# Substitutions in a nanobody against the bacterial sigma 54 modulation protein

Our target was the bacterial sigma 54 modulation protein / S30EA ribosomal protein: MHVEVNTDTRTSVDATAATTRIENGLARYRERLTRVEAHLSDVNGPKGGHDIRCALEARPAGHQPLAVTNEAHTPEDSVKGAVEKMGRLLEHTFGRIDDAKGHTSASGLPT

Our starting nanobody, numbered sequentially like the target, was: EVQVVESGGGLVQPGGSLRLSCAASGFSSGAILLDMGWYRQAPGNQHERVAIILSDGDTRYPDSVKGRFTISRDNAKNTGYLQMNSLKSEDTAVYYCATTVISRERGFYEYWGQGTQVTVSS

Modelled complex:
């Protein structure tokens, strides 16, 4: 699983810490994902609030990409929430795939 | 290419309502539409985000419009809506729709419409 973190934020982001969080949070899927890409950007509010948006794309081997977004006050929390959303999406997506294979695996022949 | 088109702007009296629409089209095969948001800009001010609906349906509003504005989307039509109620003179601005898209050609990209004028005046 290759992890890439891209930032377009005014405040510097610890890309190594973000990479580690993504790797750890999605570790159970590391052999089923070819690539995970995060893009972090600023979200400014009129009342002086400053949020970070994290868009997270995961690429399952042999399947369509999946993506989620999250917003939080800090880059760390924004990435954390995005990883949690992605984990739930992957669990749902692979659960459906694995259930179908489990019911039809009588032949056992891969393609 | 992706196109974003707003509609529904106009002149309205204080206390009135408007519904803005945002139609997104032109997605390449395999592109994923993530977020839709509404932004506004009055002369002399910075852009202010007034609503966003995230990929999982989560919505966010600043306090200045919370309870008065409601964002929604119809994923089947790639269309977003902003219902604006109890409009005030300070809501006068150009309103922009913006969508975040991921595609193989461009990666993560934010597409903006041309804007629609909303004027709240007696």
């Amino acid at each position: 699983m290759h992890v890439e973190v891209n930032t377009d934020t005014r405040t510097s982001v610890d890309a190594t810490a973000a990479t580690t969080r993504i790797e750890n949070g999605l570790a159970r899927y590391r052999e089923r994902l070819t690539r995970v890409e995060a893009h972090l950007s600023d979200v400014n509010g009129p009342k002086g609030g400053h949020d970070i948006r994290c868009a997270l794309e995961a690429r399952p081997a042999g399947h369509q990409p999946l993506a989620v977004t999250n917003e939080a006050h800090t880059p760390e929390d924004s990435v954390k929430g995005a990883v949690e959303k992605m984990g739930r999406l992957l669990e749902h997506t692979f659960g459906r795939i694995d259930d179908a294979k489990g019911h039809t695996s009588a032949s056992g022949l891969p393609t | 290419e992706v196109q974003v088109v707003e509609s529904g702007g106009g002149l309205v009296q204080p206390g009135g309502s408007l519904r803005l629409s945002c139609a997104a089209s032109g997605f390449s095969s395999g592109a994923i539409l993530l977020d839709m948001g509404w932004y506004r800009q009055a002369p002399g001010n910075q852009h202010e985000r007034v609503a966003i609906i995230l990929s999982d349906g989560d919505t966010r509003y600043p306090d200045s419009v919370k309870g008065r504005f409601t964002i929604s989307r119809d994923n089947a039509k790639n269309t977003g809506y902003l219902q604006m109620n109890s409009l005030k003179s300070e809501d006068t601005a150009v309103y922009y729709c913006a969508t975040t898209v991921i595609s193989r050609e461009r990666g993560f990209y934010e597409y903006w419409g041309q804007g629609t004028q909303v004027t709240v005046s007696s």

Nothing here was measured; every structure and outcome was a computed prediction.

## Tyrosine in place of Ser55 and Phe108

Tyrosine in place of both Ser55 and Phe108, applied to this nanobody, yielded a looser predicted binder. Its Ser55 had hydrogen-bonded to the backbone of target Thr69, and its Phe108 had rested against target Glu37, His39 and Ala55. The candidate could not be placed reliably, so I had no new contacts to explain the loss. The start remained the incumbent, our best design so far.

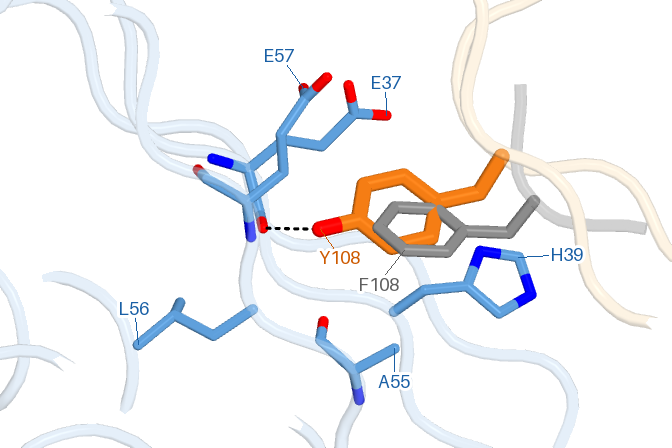
Tyrosine (orange) in place of Phe108 (gray), with target Glu37, His39 and Ala55 in blue. Only one of the repeated predictions is pictured each time, with dashes for its possible hydrogen bonds; only those that persist from model to model count as bonds in the text.

## Tyrosine in place of Ile52 and Phe108

I'd call tyrosine in place of both Ile52 and Phe108 a predicted winner for binding, and both were kept. Where Ile52 had only grazed target Arg53 and Glu71, Tyr52 lay against both and hydrogen-bonded to the arginine. Tyr108 still covered target His39 and Ala55, though no longer Glu37. The added contacts pointed toward position 52, but neither substitution was tested alone.

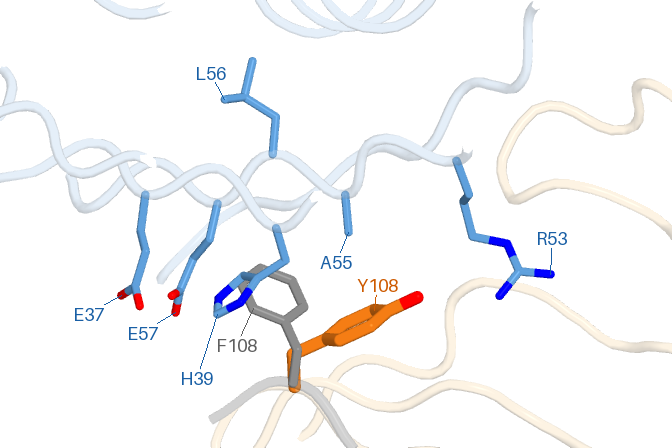
Tyrosine in place of Phe108, near target His39, Arg53 and Ala55.

## Serine in place of Tyr52, methionine in place of Leu54

With serine in place of Tyr52 and methionine in place of Leu54, modelled binding improved, giving a new incumbent. Serine surrendered the contacts with target Arg53. But flexible methionine stretched along target Thr69, Asn70 and Glu71, where leucine had reached only Glu71, and binder Arg60 also settled against that glutamate. Perhaps this broader coverage outweighed the missing ring.

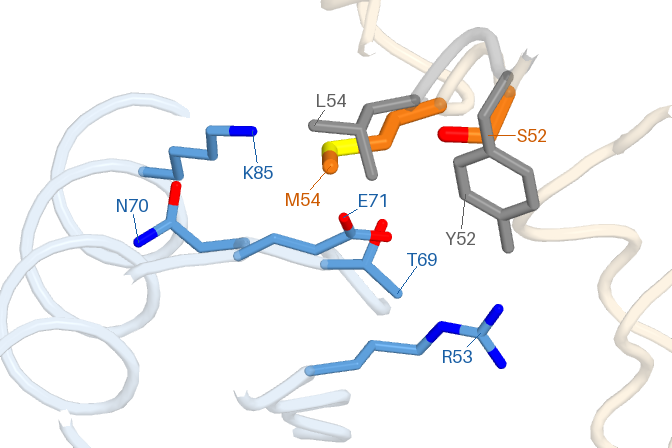
Serine in place of Tyr52 and methionine in place of Leu54, near target Arg53, Thr69, Asn70 and Glu71.

## Tyrosine in place of Asp58, glutamine in place of Tyr108

Tyrosine in place of Asp58 and glutamine in place of Tyr108 made predicted binding far weaker. In the incumbent, Asp58 formed a salt bridge with target Lys85, while Tyr108 covered target His39 and Ala55 and hydrogen-bonded to Arg53. No trustworthy complex emerged, so I could only suspect the loss of a charge and a ring together.

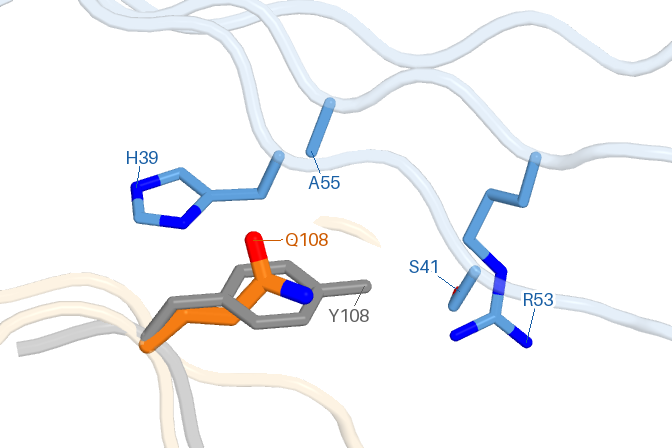
Glutamine in place of Tyr108, laid onto the earlier pose near target His39, Arg53 and Ala55.

## Leucine in place of Asp35, phenylalanine in place of Arg60

Modeling suggested that, with leucine in place of Asp35 and phenylalanine in place of Arg60, the binder lost a great deal of affinity. Leucine touched target Arg53 but could reproduce neither aspartate's salt bridge to it nor its hydrogen bond to target Thr69. Arg60 had bonded to the backbone of target Glu71; phenylalanine met target Gly45 and Pro46 instead. The binder shifted, and its Glu110 also lost a salt bridge to Arg53. Hydrophobic groups seemed poor replacements in this polar network.

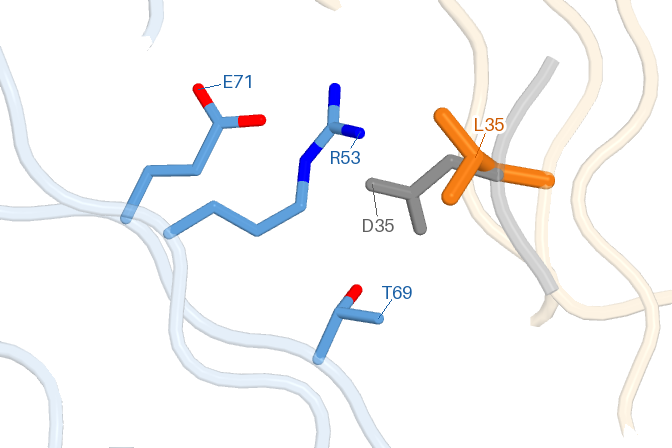
Leucine in place of Asp35, near target Arg53, Thr69 and Glu71.

## Leucine in place of Met54, threonine in place of Glu110

Leucine in place of Met54 and threonine in place of Glu110 yielded a far looser binder in the prediction. Leucine retained target Glu71 but let go of Thr69 and Asn70. Short, neutral threonine scarcely reached target Arg53, glutamate's salt-bridge partner. Binder Ser55 gained hydrogen bonds to Thr69, apparently too little to compensate.

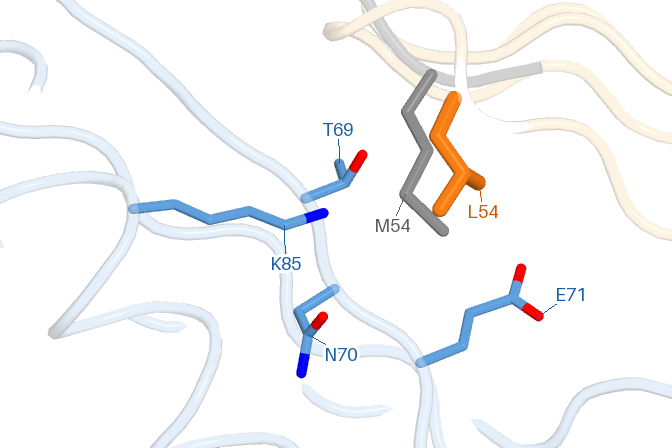
Leucine in place of Met54, near target Thr69, Asn70 and Glu71.

## Threonine in place of Arg60, histidine in place of Tyr61

I'd call threonine in place of Arg60 with histidine in place of Tyr61 a heavy loser for predicted binding. Threonine, probably too short, lost arginine's hydrogen bond to the backbone of target Glu71. Tyr61 had brushed target Pro46, whereas histidine found no lasting partner, and a backbone hydrogen bond between binder Asp63 and that proline disappeared.

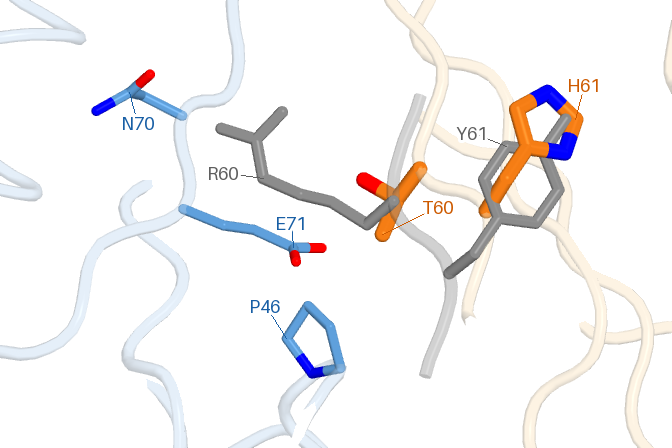
Threonine in place of Arg60 and histidine in place of Tyr61, near target Pro46, Asn70 and Glu71.

## Tyrosine in place of Ser52, leucine in place of Tyr61

With tyrosine in place of Ser52 and leucine in place of Tyr61, computed binding improved, and this candidate became the incumbent. Tyrosine recovered its hydrogen bond to target Arg53 and its packing against Arg53 and Glu71, now alongside binder Met54. Leu61 made no stable contact, and binder Asp35 lost both its salt bridge to Arg53 and an unfavorable closeness to Glu71. I inferred that the earlier serine had probably been carried along by methionine.

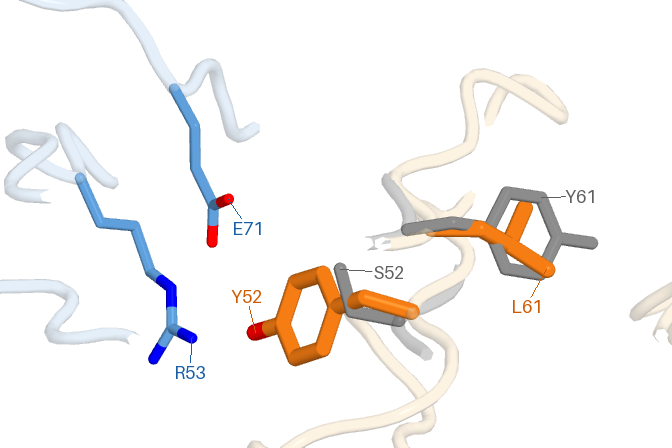
Tyrosine in place of Ser52 and leucine in place of Tyr61, with target Arg53 and Glu71.

## Phenylalanine in place of Tyr52, arginine in place of Glu110

Phenylalanine in place of Tyr52 and arginine in place of Glu110 made expected binding weaker. Phenylalanine lay against target Arg53, Thr69 and Glu71, but had no hydroxyl for the hydrogen bond. Glu110 had by now only skimmed Arg53, and its replacement set one positive charge beside another. Either substitution could have hurt.

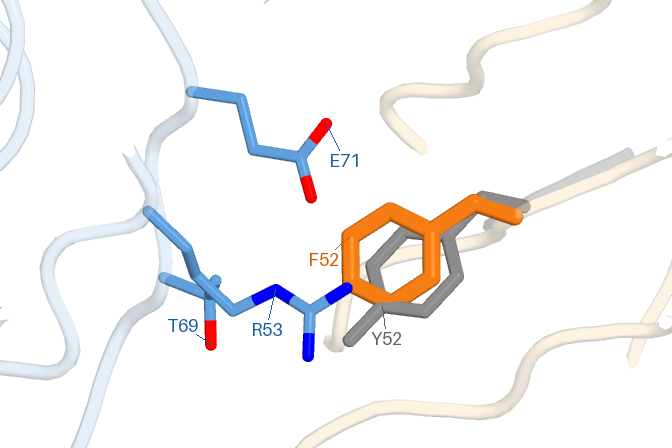
Phenylalanine in place of Tyr52, near target Arg53, Thr69 and Glu71.

## Leucine in place of Ser55, valine in place of Tyr108

Modeling suggested that, given leucine in place of Ser55 and valine in place of Tyr108, the binder lost affinity. Leucine, like serine, hardly met target Ala67. Valine held on to target His39 but missed Ala55, which suggested that a small branched side chain could not span what the ring had covered.

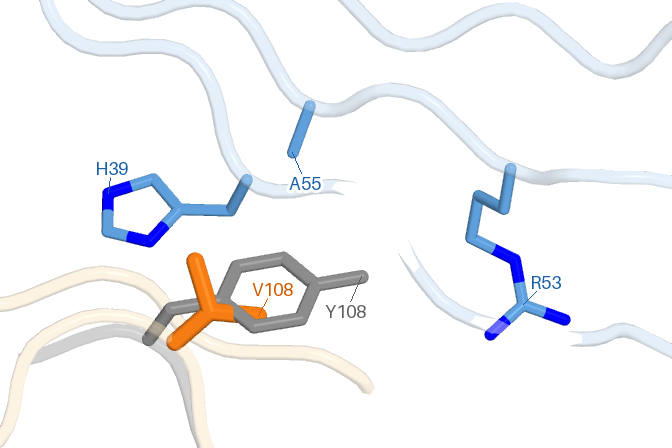
Valine in place of Tyr108, near target His39, Arg53 and Ala55.

## Tryptophan in place of Tyr52, asparagine in place of Ile102

Tryptophan in place of Tyr52 and asparagine in place of Ile102 yielded a binder predicted to be roughly equivalent to the incumbent, which stayed. Tryptophan still leaned on target Arg53 but hydrogen-bonded to target Glu71 instead. Asparagine exchanged isoleucine's packing against target Glu57 for a hydrogen bond. These looked like even trades, although a gain could have masked a loss.

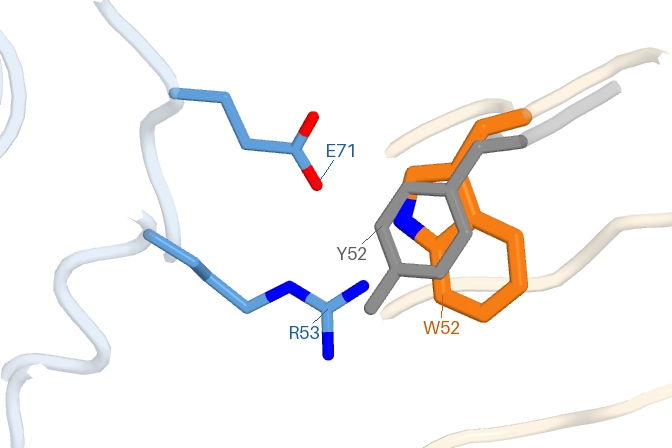
Tryptophan in place of Tyr52, near target Arg53 and Glu71.

## Leucine in place of Ile102, arginine in place of Glu110

I'd call leucine in place of Ile102 with arginine in place of Glu110 a predicted loser by a wide margin. Leucine preserved the contact with target Glu57, but arginine again approached target Arg53. Binder Asp35 also came away from target Thr69, and binder Ile32 from target Pro65. With Arg110 in two losing candidates, charge repulsion became my main suspect.

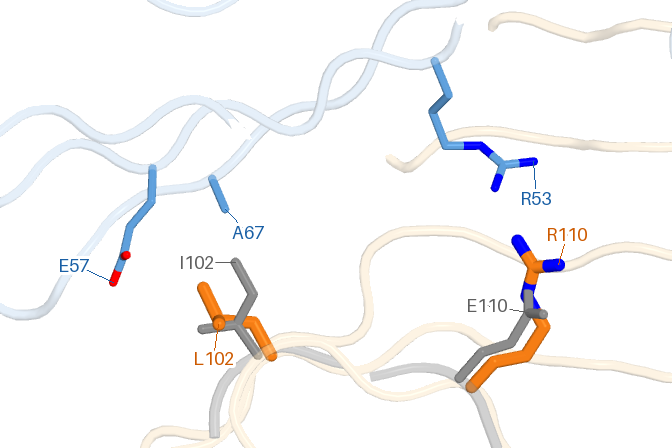
Leucine in place of Ile102 and arginine in place of Glu110, near target Arg53, Glu57 and Ala67.

## Tyrosine in place of Leu34, leucine in place of Ile102, phenylalanine in place of Tyr108

With tyrosine in place of Leu34, leucine in place of Ile102 and phenylalanine in place of Tyr108, modelled binding worsened. The latter two kept their predecessors' contacts. Leu34, however, had nestled against target Ala67 and Val68, and tyrosine made no consistent contact. That small hydrophobic patch may have suited leucine better.

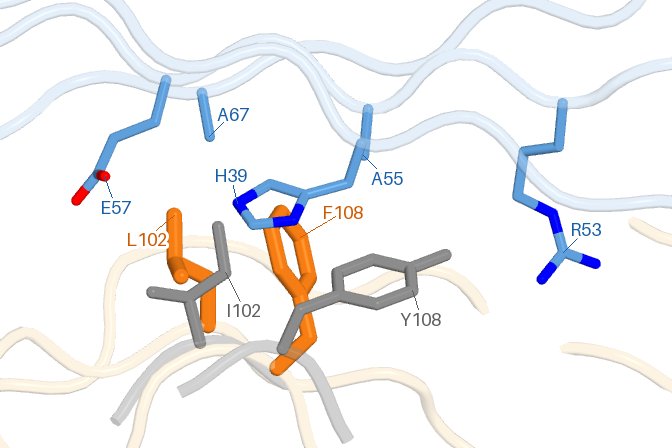
Leucine in place of Ile102 and phenylalanine in place of Tyr108, near target His39, Ala55 and Glu57.

## Tyrosine in place of Leu34, arginine in place of Tyr52 and Tyr108

Tyrosine in place of Leu34, with arginine in place of both Tyr52 and Tyr108, made predicted binding far weaker. All three original side chains had packed against the target's strands. Two added positive charges near target Arg53 were plausibly repelled, but without a dependable pose this remained a guess.

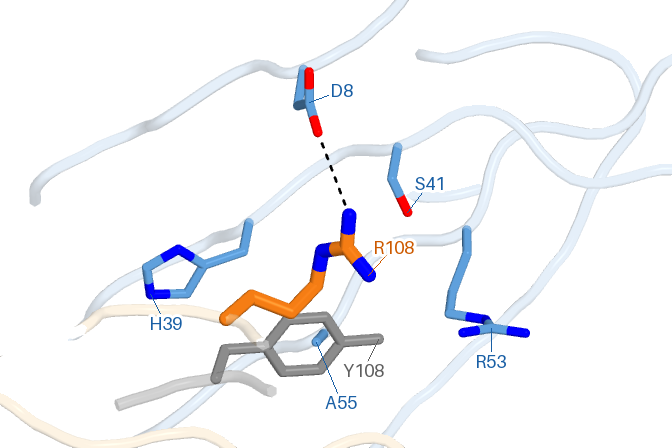
Arginine in place of Tyr108, near target Asp8, His39, Arg53 and Ala55.

## Isoleucine in place of Ser55, serine in place of Val101, tryptophan in place of Glu110

Modeling suggested that, with isoleucine in place of Ser55, serine in place of Val101 and tryptophan in place of Glu110, the binder gained affinity, and all three were kept. Ile55 only brushed target Ala67 and Val68, and position 101 had no regular partner before or after. Tryptophan settled against target Arg53, which glutamate had hardly reached. Aromatic rings pair well with arginine's flat, charged group, so this was my likeliest explanation, though no candidate isolated it.

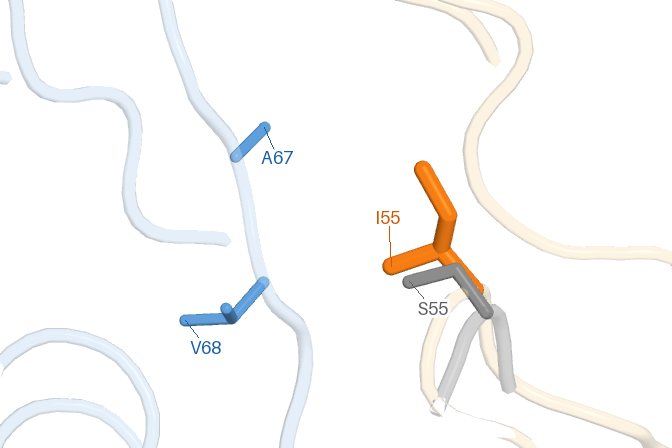
Isoleucine in place of Ser55, near target Ala67 and Val68.

## Isoleucine in place of Arg60, glutamate in place of Ile102

Isoleucine in place of Arg60 and glutamate in place of Ile102 yielded a far looser predicted binder. Its position on the target was uncertain, so I reasoned from the old contacts. Isoleucine's side chain could not supply the hydrogen bond to the backbone of target Glu71, and glutamate would probably have faced a like charge in target Glu57.

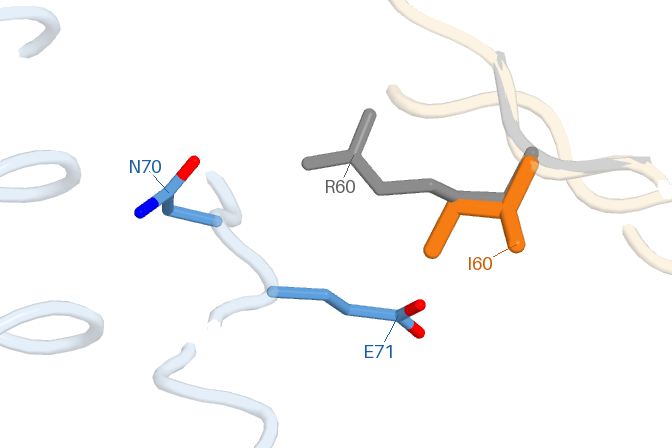
Isoleucine in place of Arg60, laid onto the earlier pose near target Asn70 and Glu71.

## The final design and what the predictions favored

The best design combined Tyr52, Met54, Ile55, Leu61, Ser101, Tyr108 and Trp110. Its interface was modelled with confidence, and it was predicted to bind far better than the start: EVQVVESGGGLVQPGGSLRLSCAASGFSSGAILLDMGWYRQAPGNQHERVAYIMIDGDTRLPDSVKGRFTISRDNAKNTGYLQMNSLKSEDTAVYYCATTSISRERGYYWYWGQGTQVTVSS

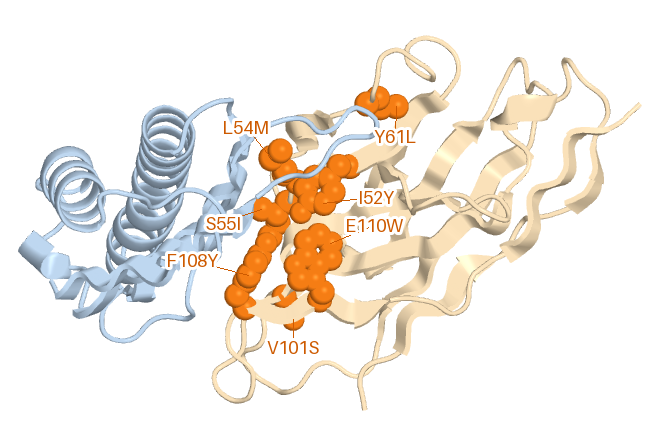
The final complex, with the target pale blue, the binder pale orange and side chains differing from the start as orange spheres.

So what did this target want? Substitutions always came together, so my answers were inferences. The predictions favored aromatic rings around target Arg53: a hydrogen-bonding ring at binder position 52, tryptophan at 110, and a ring at 108 spanning target His39 and Ala55. Along the strand from target Ala67 to Glu71, they favored the binder's aliphatic Leu34, hydrogen-bonding Asp35, flexible Met54 and long Arg60 reaching the backbone. Binder Asp56 and Asp58 supplied negative charges for target Lys85, while binder Ile102 rested on target Glu57.

The things to avoid, by these predictions, were added positive charge near target Arg53, hydrophobic or aromatic replacements for binder Asp35 and Asp58, tyrosine at binder position 34, and giving up either the arginine at 60 or the ring at 108.